# Minibinder mutations against bacteriohemerythrin

The target was bacteriohemerythrin from an unclassified Rhodoblastus.

Target sequence: MNLPKLPLGVPLMDRDHAVLEQMFSTLPETKDANLLPLFEAIAQEICDHFSREEIMMEQAQVPILSCHKAQHAALLREVETMRAYLATAEAKVQRHQIGFVLTHLVANHVGGVDQVTSTFLTNRSSAGAPESDSASQPACMAS

Starting binder sequence: SPSFEELVARVALRYYRNGRPAEGFRFAEYAQRQGSPFSPMPELRRAYERGDPDRAIEILERHAPANR

Structure prediction before any mutation:
């Protein structure tokens, strides 16, 4: 299972997602000594990607900015849980599957709120998209 | 410390909570087929076959506690 192959149509997002996918693909083959450094590089790239996305969303006044940022924070908490897992003895046995779990964590985000965000960004640029299309916000609801 | 099973449950739960239960189920199923035991799988499969994502969330929450 992979990140969605179809680009979202927003160059910053598509480029950053491709970088993350490439990094995830190297985890199964990394040596034990390099596993933790590679994971930290991945975690840093996720953070940096989220920061760039948030700036873009703020500048474009994306209506779901607040909800999308909350999704970023939640995903980063999952990354912290994975970091804690990597300190365990089990991690040496299961390390070839860490990339698989990371891939799906990010794929959920890309196919969810990123997809919704890309719709706002691409539809607002020229066409005057419908403003109250709540069907395009399945994961971002006010509680 | 979290187990690998907990990591699988946490990602599946995100799929379910984001309204994508089929993707969450397929993820857990694939992890199990790759040799990663997933003890809630029989219960999760039954919930999936019945079309009961709220039940699936309850099952997954048992294995992915919020306070980690």
């Amino acid at each position: 299972m992979n990140l969605p192959k179809l680009p979202l149509g927003v160059p910053l997002m598509d480029r950053d997602h491709a970088v993350l996918e490439q990094m995830f693909s190297t985890l199964p083959e990394t040596k034990d000594a390099n596993l933790l450094p590679l994971f930290e590089a991945i975690a840093q790239e996720i953070c940096d990607h989220f920061s760039r996305e948030e700036i873009m969303m703020e500048q474009a006044q994306v209506p779901i900015l607040s909800c999308h940022k909350a999704q970023h924070a939640a995903l980063l908490r999952e990354v912290e849980t994975m970091r804690a897992y990597l300190a365990t003895a089990e991690a040496k046995v299961q390390r070839h599957q860490i990339g698989f779990v990371l891939t799906h964590l990010v794929a959920n985000h890309v196919g969810g709120v990123d997809q919704v965000t890309s719709t706002f960004l691409t539809n607002r640029s020229s066409a005057g998209a419908p403003e109250s299309d709540s069907a395009s916000q399945p994961a971002c609801m006010a509680s | 410390s979290p187990s690998f099973e907990e990591l699988v449950a946490r990602v599946a739960l995100r799929y379910y909570r984001n309204g994508r239960p089929a993707e969450g189920f397929r993820f857990a199923e694939y992890a199990q087929r790759q040799g990663s035991p997933f003890s809630p799988m029989p219960e999760l499969r039954r919930a999936y076959e019945r079309g009961d994502p709220d039940r699936a969330i309850e099952i997954l929450e048992r294995h992915a506690p919020a306070n980690r």

All structures and effects on binding were computed from models of the interface, and none was measured.

## Alanine in place of Ser3, serine in place of Glu6

Predicted affinity fell sharply against the starting design, the first reference. Both residues, early in the binder's first helix, lost faint contacts: Ser3 with target Tyr85 and Glu90, and Glu6 with Thr81. Binder Pro2 also left target Thr81, Ala84 and Tyr85, while binder Asn67 gained a hydrogen bond to Glu78. The helix tip may have loosened, but these changes hardly explained so large a fall.

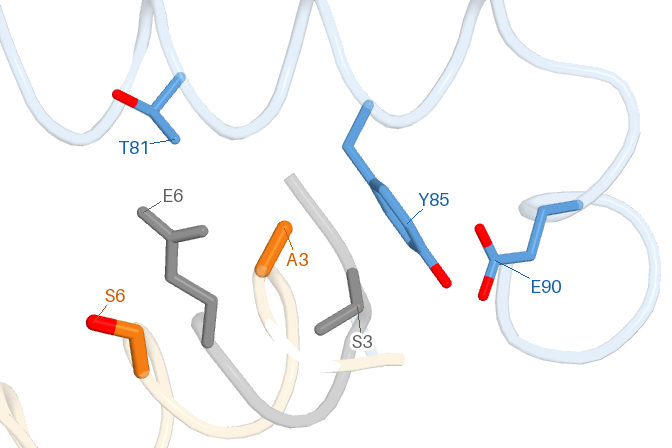
Alanine at binder position 3 and serine at 6 near target Thr81, Tyr85 and Glu90, with old side chains gray, new ones orange and target residues blue. The close-ups each come from a single predicted structure, whose polar contacts are dashed; the text follows the consensus of the predictions, so the two can differ.

## Tyrosine in place of Arg14, asparagine in place of Ser36

This mutant suffered a large fall in predicted affinity. In the reference, Arg14 of the first helix lay against target Leu105, and the binder's loop residue Ser36 hydrogen-bonded to Gln94 and Gln97. The mutant could not be placed reliably on the target, and either mutation could have been responsible.

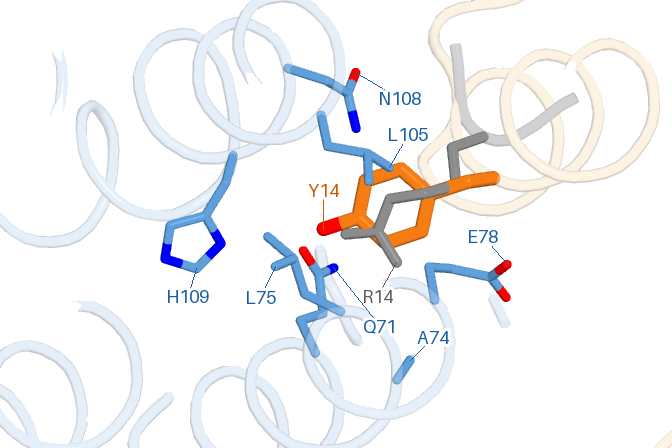
Tyrosine in place of binder Arg14, near target Leu75, Leu105 and Asn108.

## Serine in place of Gln34, arginine in place of Pro65

Predicted affinity dropped steeply. Serine, in the binder's second helix, kept Gln34's packing and backbone hydrogen bond with target Gln97, and loop position 65 made no lasting contact either way. Binder Arg10 stopped packing against target Glu78, but the contacts otherwise offered little explanation.

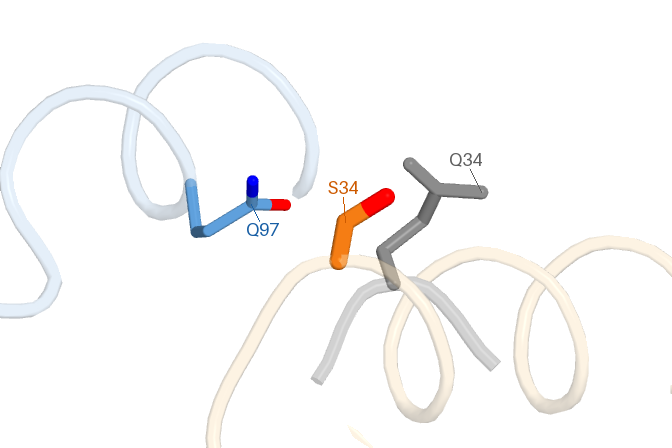
Serine in place of binder Gln34, beside target Gln97.

## Histidine in place of Arg10, leucine in place of Arg20, arginine in place of Tyr30

Together, these lowered predicted affinity. In the binder's first helix, histidine reduced Arg10's salt bridge with target Glu78 to a hydrogen bond. In the following loop, leucine could not reproduce Arg20's hydrogen bonds to the target backbone at Asn108 and Gly111. Position 30 still rested on target Phe100, and binder Asn18 gained contact with Met141. The weakened polar contacts were a plausible cause.

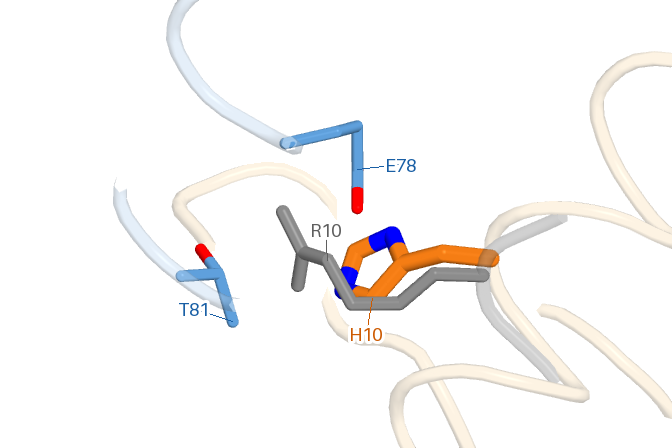
Histidine in place of binder Arg10, near target Glu78 and Thr81.

## Threonine in place of Phe4, leucine in place of Gln34

The pair brought a severe fall in predicted affinity, with no dependable binding pose. Phe4, near the start of the first helix, had nestled among target Tyr85, Gln94, Gln97, Ile98 and Val101. Small, polar threonine probably could not fill that space, although the mutation at 34, beside target Gln97, may have contributed.

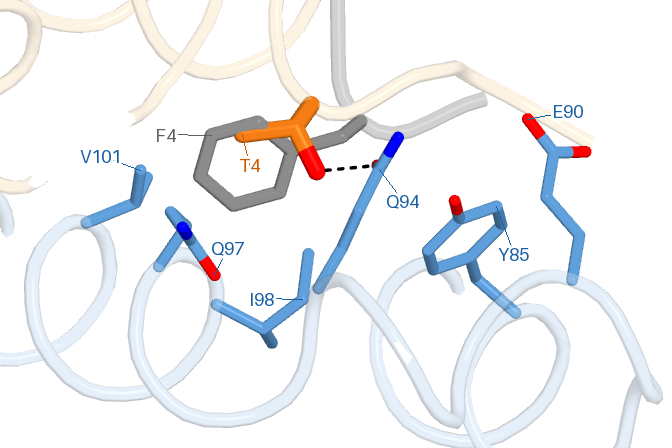
Threonine in place of binder Phe4, among target Tyr85, Gln97, Ile98 and Val101.

## Glutamine in place of both Asn18 and Glu23

Predicted affinity rose, and this mutant became the reference. At the end of the first helix, the longer Gln18 kept the hydrogen bond to target Asn108 and reached Ala142 in the target's tail. Binder Arg14 also gained a hydrogen bond to Asn108. Position 23, in the second helix, lost its negative charge but still made no stable contact. Richer bonding around Asn108 may have helped, though neither mutation was tested alone.

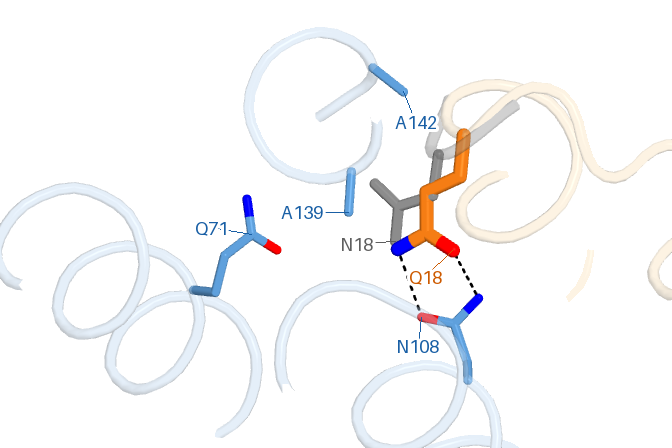
Glutamine in place of binder Asn18, near target Asn108 and Ala142.

## Tyrosine in place of Phe4, proline in place of Tyr15

A steep fall in predicted affinity followed, and the mutant's placement was uncertain. Tyr15 had hydrogen-bonded to target His104 and leaned on Asn108. Proline lacks that hydroxyl and could have kinked the first helix. Tyrosine at 4, meanwhile, added a polar group to the ring that had sat against target Tyr85 and Val101.

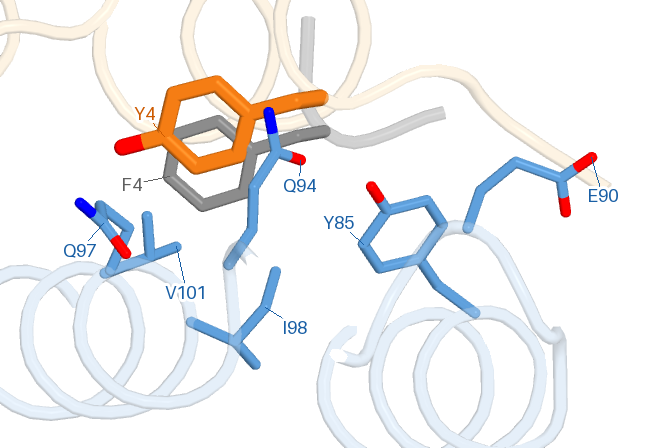
Tyrosine in place of binder Phe4, near target Tyr85, Gln97 and Val101.

## Alanine in place of both Glu6 and Arg17

Predicted affinity fell. These first-helix residues had only grazed the target, Glu6 at Thr81 and Arg17 at Ala142 and Ser143, and neither alanine kept hold. Binder Asn67 gained hydrogen bonds to target Glu78 and Thr81, but Pro2 left Ala84 and Arg14 lost its bond to Asn108, suggesting an indirect cost.

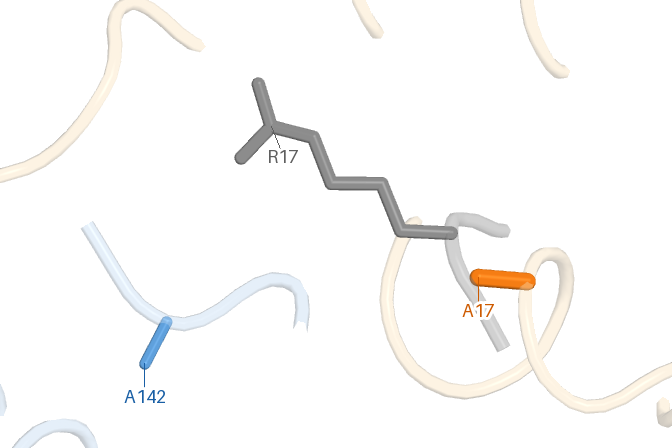
Alanine in place of binder Arg17, near target Ala142.

## Isoleucine in place of Phe4, tyrosine in place of Arg10, isoleucine in place of Ala31

Predicted affinity plunged, and no trustworthy pose emerged. The mutations removed the ring beside target Tyr85 and the charge paired with Glu78, while enlarging a second-helix residue that had brushed Phe100. Their effects could not be separated.

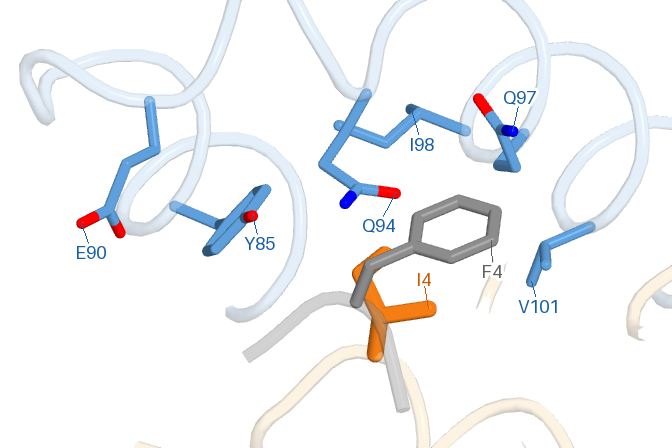
Isoleucine in place of binder Phe4, near target Tyr85, Ile98 and Val101.

## Asparagine in place of both Pro2 and Ser3

This change to the first helix's tip reduced predicted affinity. Pro2 had rested on target Thr81, Ala84 and Tyr85, whereas Asn2 only skimmed Thr81 and Tyr85, and Asn3 scarcely reached Tyr85. Binder Arg14 again lost its bond to Asn108. Polar amides seemed a poor match for the face of Tyr85.

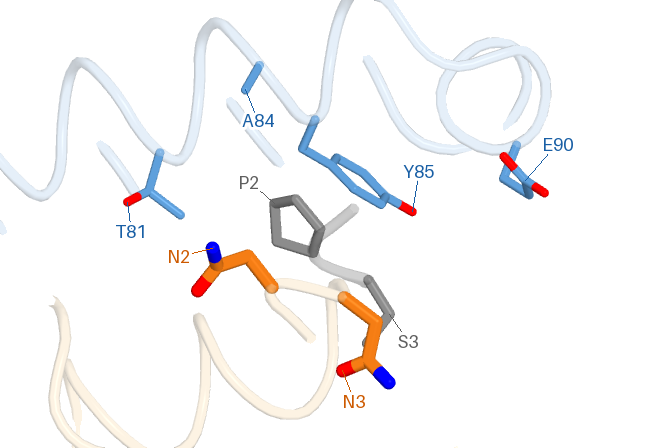
Asparagines at binder positions 2 and 3, near target Thr81, Ala84 and Tyr85.

## Tryptophan in place of Tyr15, aspartate in place of Arg26, alanine in place of Ser36

Predicted affinity increased, so all three mutations were carried into the new reference. Trp15 gave up tyrosine's bond to the backbone of target His104 but still hydrogen-bonded to that residue, and its broader ring covered Ala107 as well as Asn108. Binder Arg14 and Gln18 gained backbone-mediated bonds with Asn108, while Arg20's backbone partner switched from Asn108 to Gly111.

Position 26, in the second helix, remained marginal to target Met1, and Ala36 lost serine's bond to Gln94. Tryptophan was the likeliest contributor, but was not isolated.

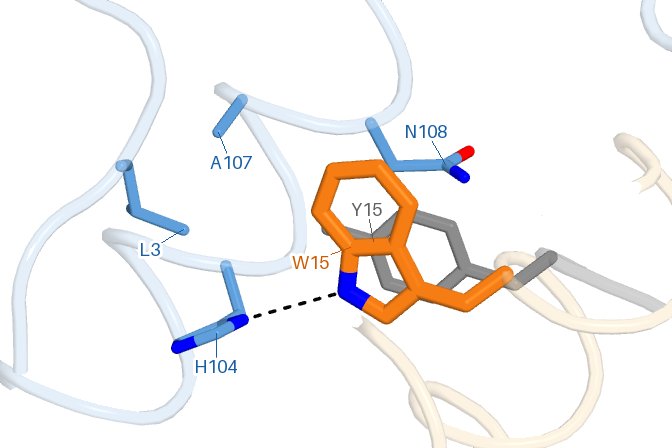
Tryptophan in place of binder Tyr15, near target Leu3, His104, Ala107 and Asn108.

## Methionine in place of Pro2, glutamate in place of Ala31

The mutant's predicted affinity fell heavily. Met2 kept only target Thr81 among proline's partners, and Glu31 lost alanine's light contact with Gln97 and Phe100. The binder shifted, bringing its Leu7 and Val11 onto target Val101 but breaking the bonds from Trp15 to His104 and Arg14 to Asn108. A charge beside the nonpolar Phe100 may have driven the movement.

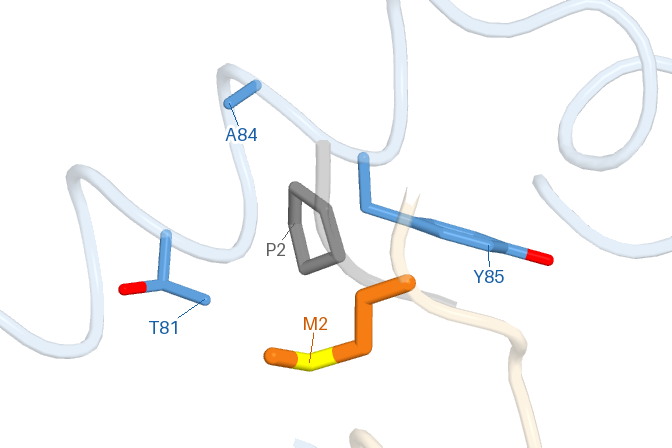
Methionine in place of binder Pro2, near target Thr81, Ala84 and Tyr85.

## Asparagine in place of Gln18, isoleucine in place of Ala31

Predicted affinity declined. The shorter Asn18 still bonded to target Asn108 but no longer reached its backbone. Ile31 settled against Phe100 and binder Val11 against Val101, yet binder Phe4, Tyr30 and Gly35 lost contacts with target Glu90, Met1 and Gln94, respectively. The shorter amide or the awkward fit of β-branched isoleucine in a helix could have been responsible.

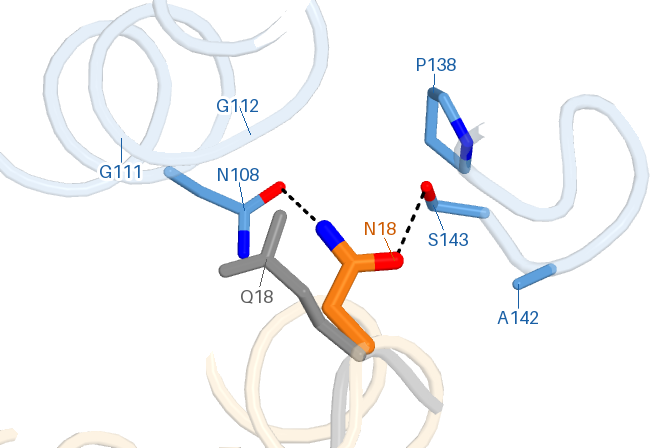
Asparagine in place of binder Gln18, near target Asn108, Gly111 and Ala142.

## Threonine in place of Trp15, tyrosine in place of Asn67

Here the fall in predicted affinity was large. Thr15 retained the bond to target His104 and contact with Asn108 but uncovered Ala107. Binder Arg14 moved from target Leu105 to Leu75, and both it and Gln18 lost backbone-mediated bonds with Asn108. In the binder's tail, Tyr67 lost asparagine's fleeting contacts around target Glu78. Position 15 seemed to need bulk as well as a hydrogen bond.

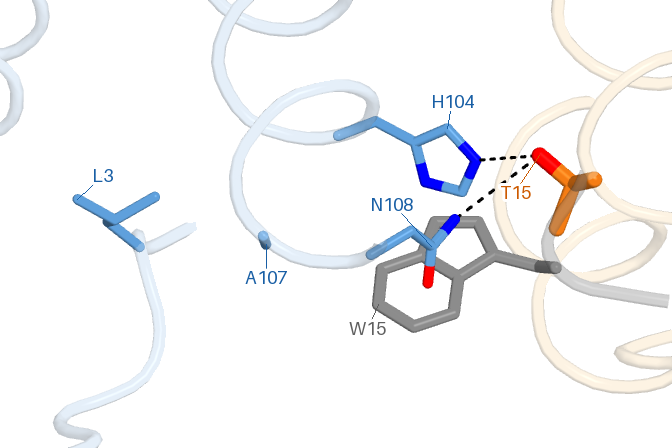
Threonine in place of binder Trp15, near target His104, Ala107 and Asn108.

## Isoleucine in place of Ser3, leucine in place of Ala31

Predicted affinity climbed, making this mutant the reference. Glancing contacts became real packing, with Ile3 on target Tyr85 and Leu31 on Gln97 and Phe100. Binder Leu7 gained target Glu78 and Val101, and Trp15 reached target Leu3. Pro2 lost its packing, so Ile3 may have taken over at Tyr85. Both new side chains plausibly helped by covering aromatic surface.

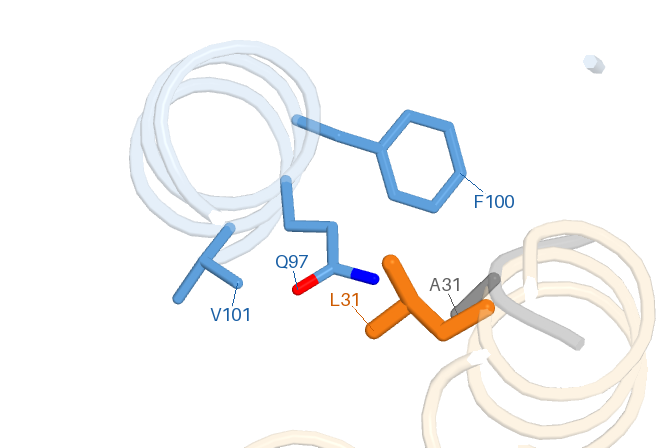
Leucine in place of binder Ala31, near target Gln97, Phe100 and Val101.

## Tyrosine in place of Phe4, glutamate in place of Leu7

Predicted affinity fell drastically, and the binder found no reliable position. Leu7, in the first helix, had lain against target Glu78, Met82 and Val101, so glutamate probably put a charge on nonpolar surface beside another acid. Tyrosine's hydroxyl near target Tyr85 and Val101 may have added to the cost.

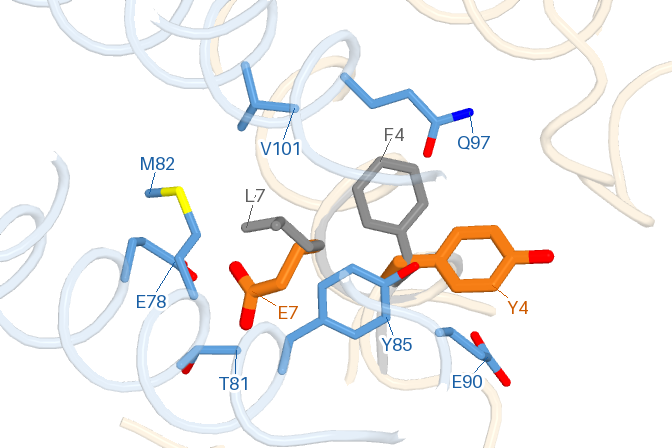
Tyrosine at binder position 4 and glutamate at 7, overlaid on the reference pose near target Glu78, Met82, Tyr85 and Val101.

## The final design and the target's preferences

The best design carried Ile3, Trp15, Gln18, Gln23, Asp26, Leu31 and Ala36. Its interface was confidently modelled, and its predicted affinity was far above that of the starting design.

Final binder sequence: SPIFEELVARVALRWYRQGRPAQGFDFAEYLQRQGAPFSPMPELRRAYERGDPDRAIEILERHAPANR

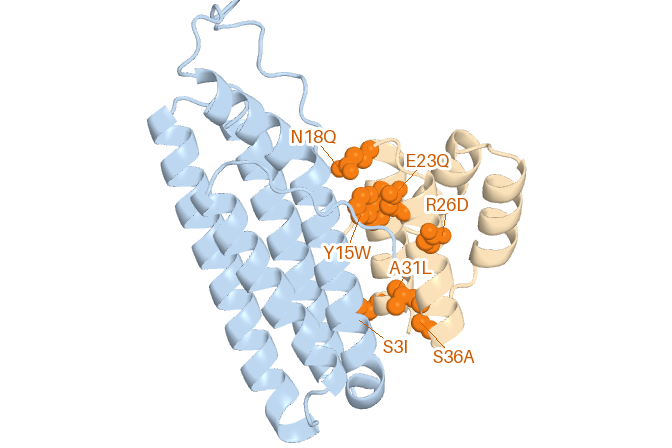
The final complex, with the target pale blue, the binder pale orange and side chains that differ from the start as orange spheres.

The predictions favored a nonpolar stripe along the binder's first helix: Ile3 and Phe4 at target Tyr85, Leu7 at Met82 and Val101, and Val11 and Arg14's long chain at Leu105. From the second helix, Phe27, Tyr30 and Leu31 enclosed target Phe100.

The favored polar contacts were a positive charge at binder position 10 for target Glu78, a large aromatic hydrogen-bond donor at 15 for His104, and a long amide at 18 for the backbone of Asn108. Binder Gln23 also came to bond with the backbone of target Asn2.

The predictions disfavored mutants that replaced binder Phe4 or Arg10, shrank position 15, or put an acid at 7 or 31. Because mutations always came in groups, these preferences remained inferences.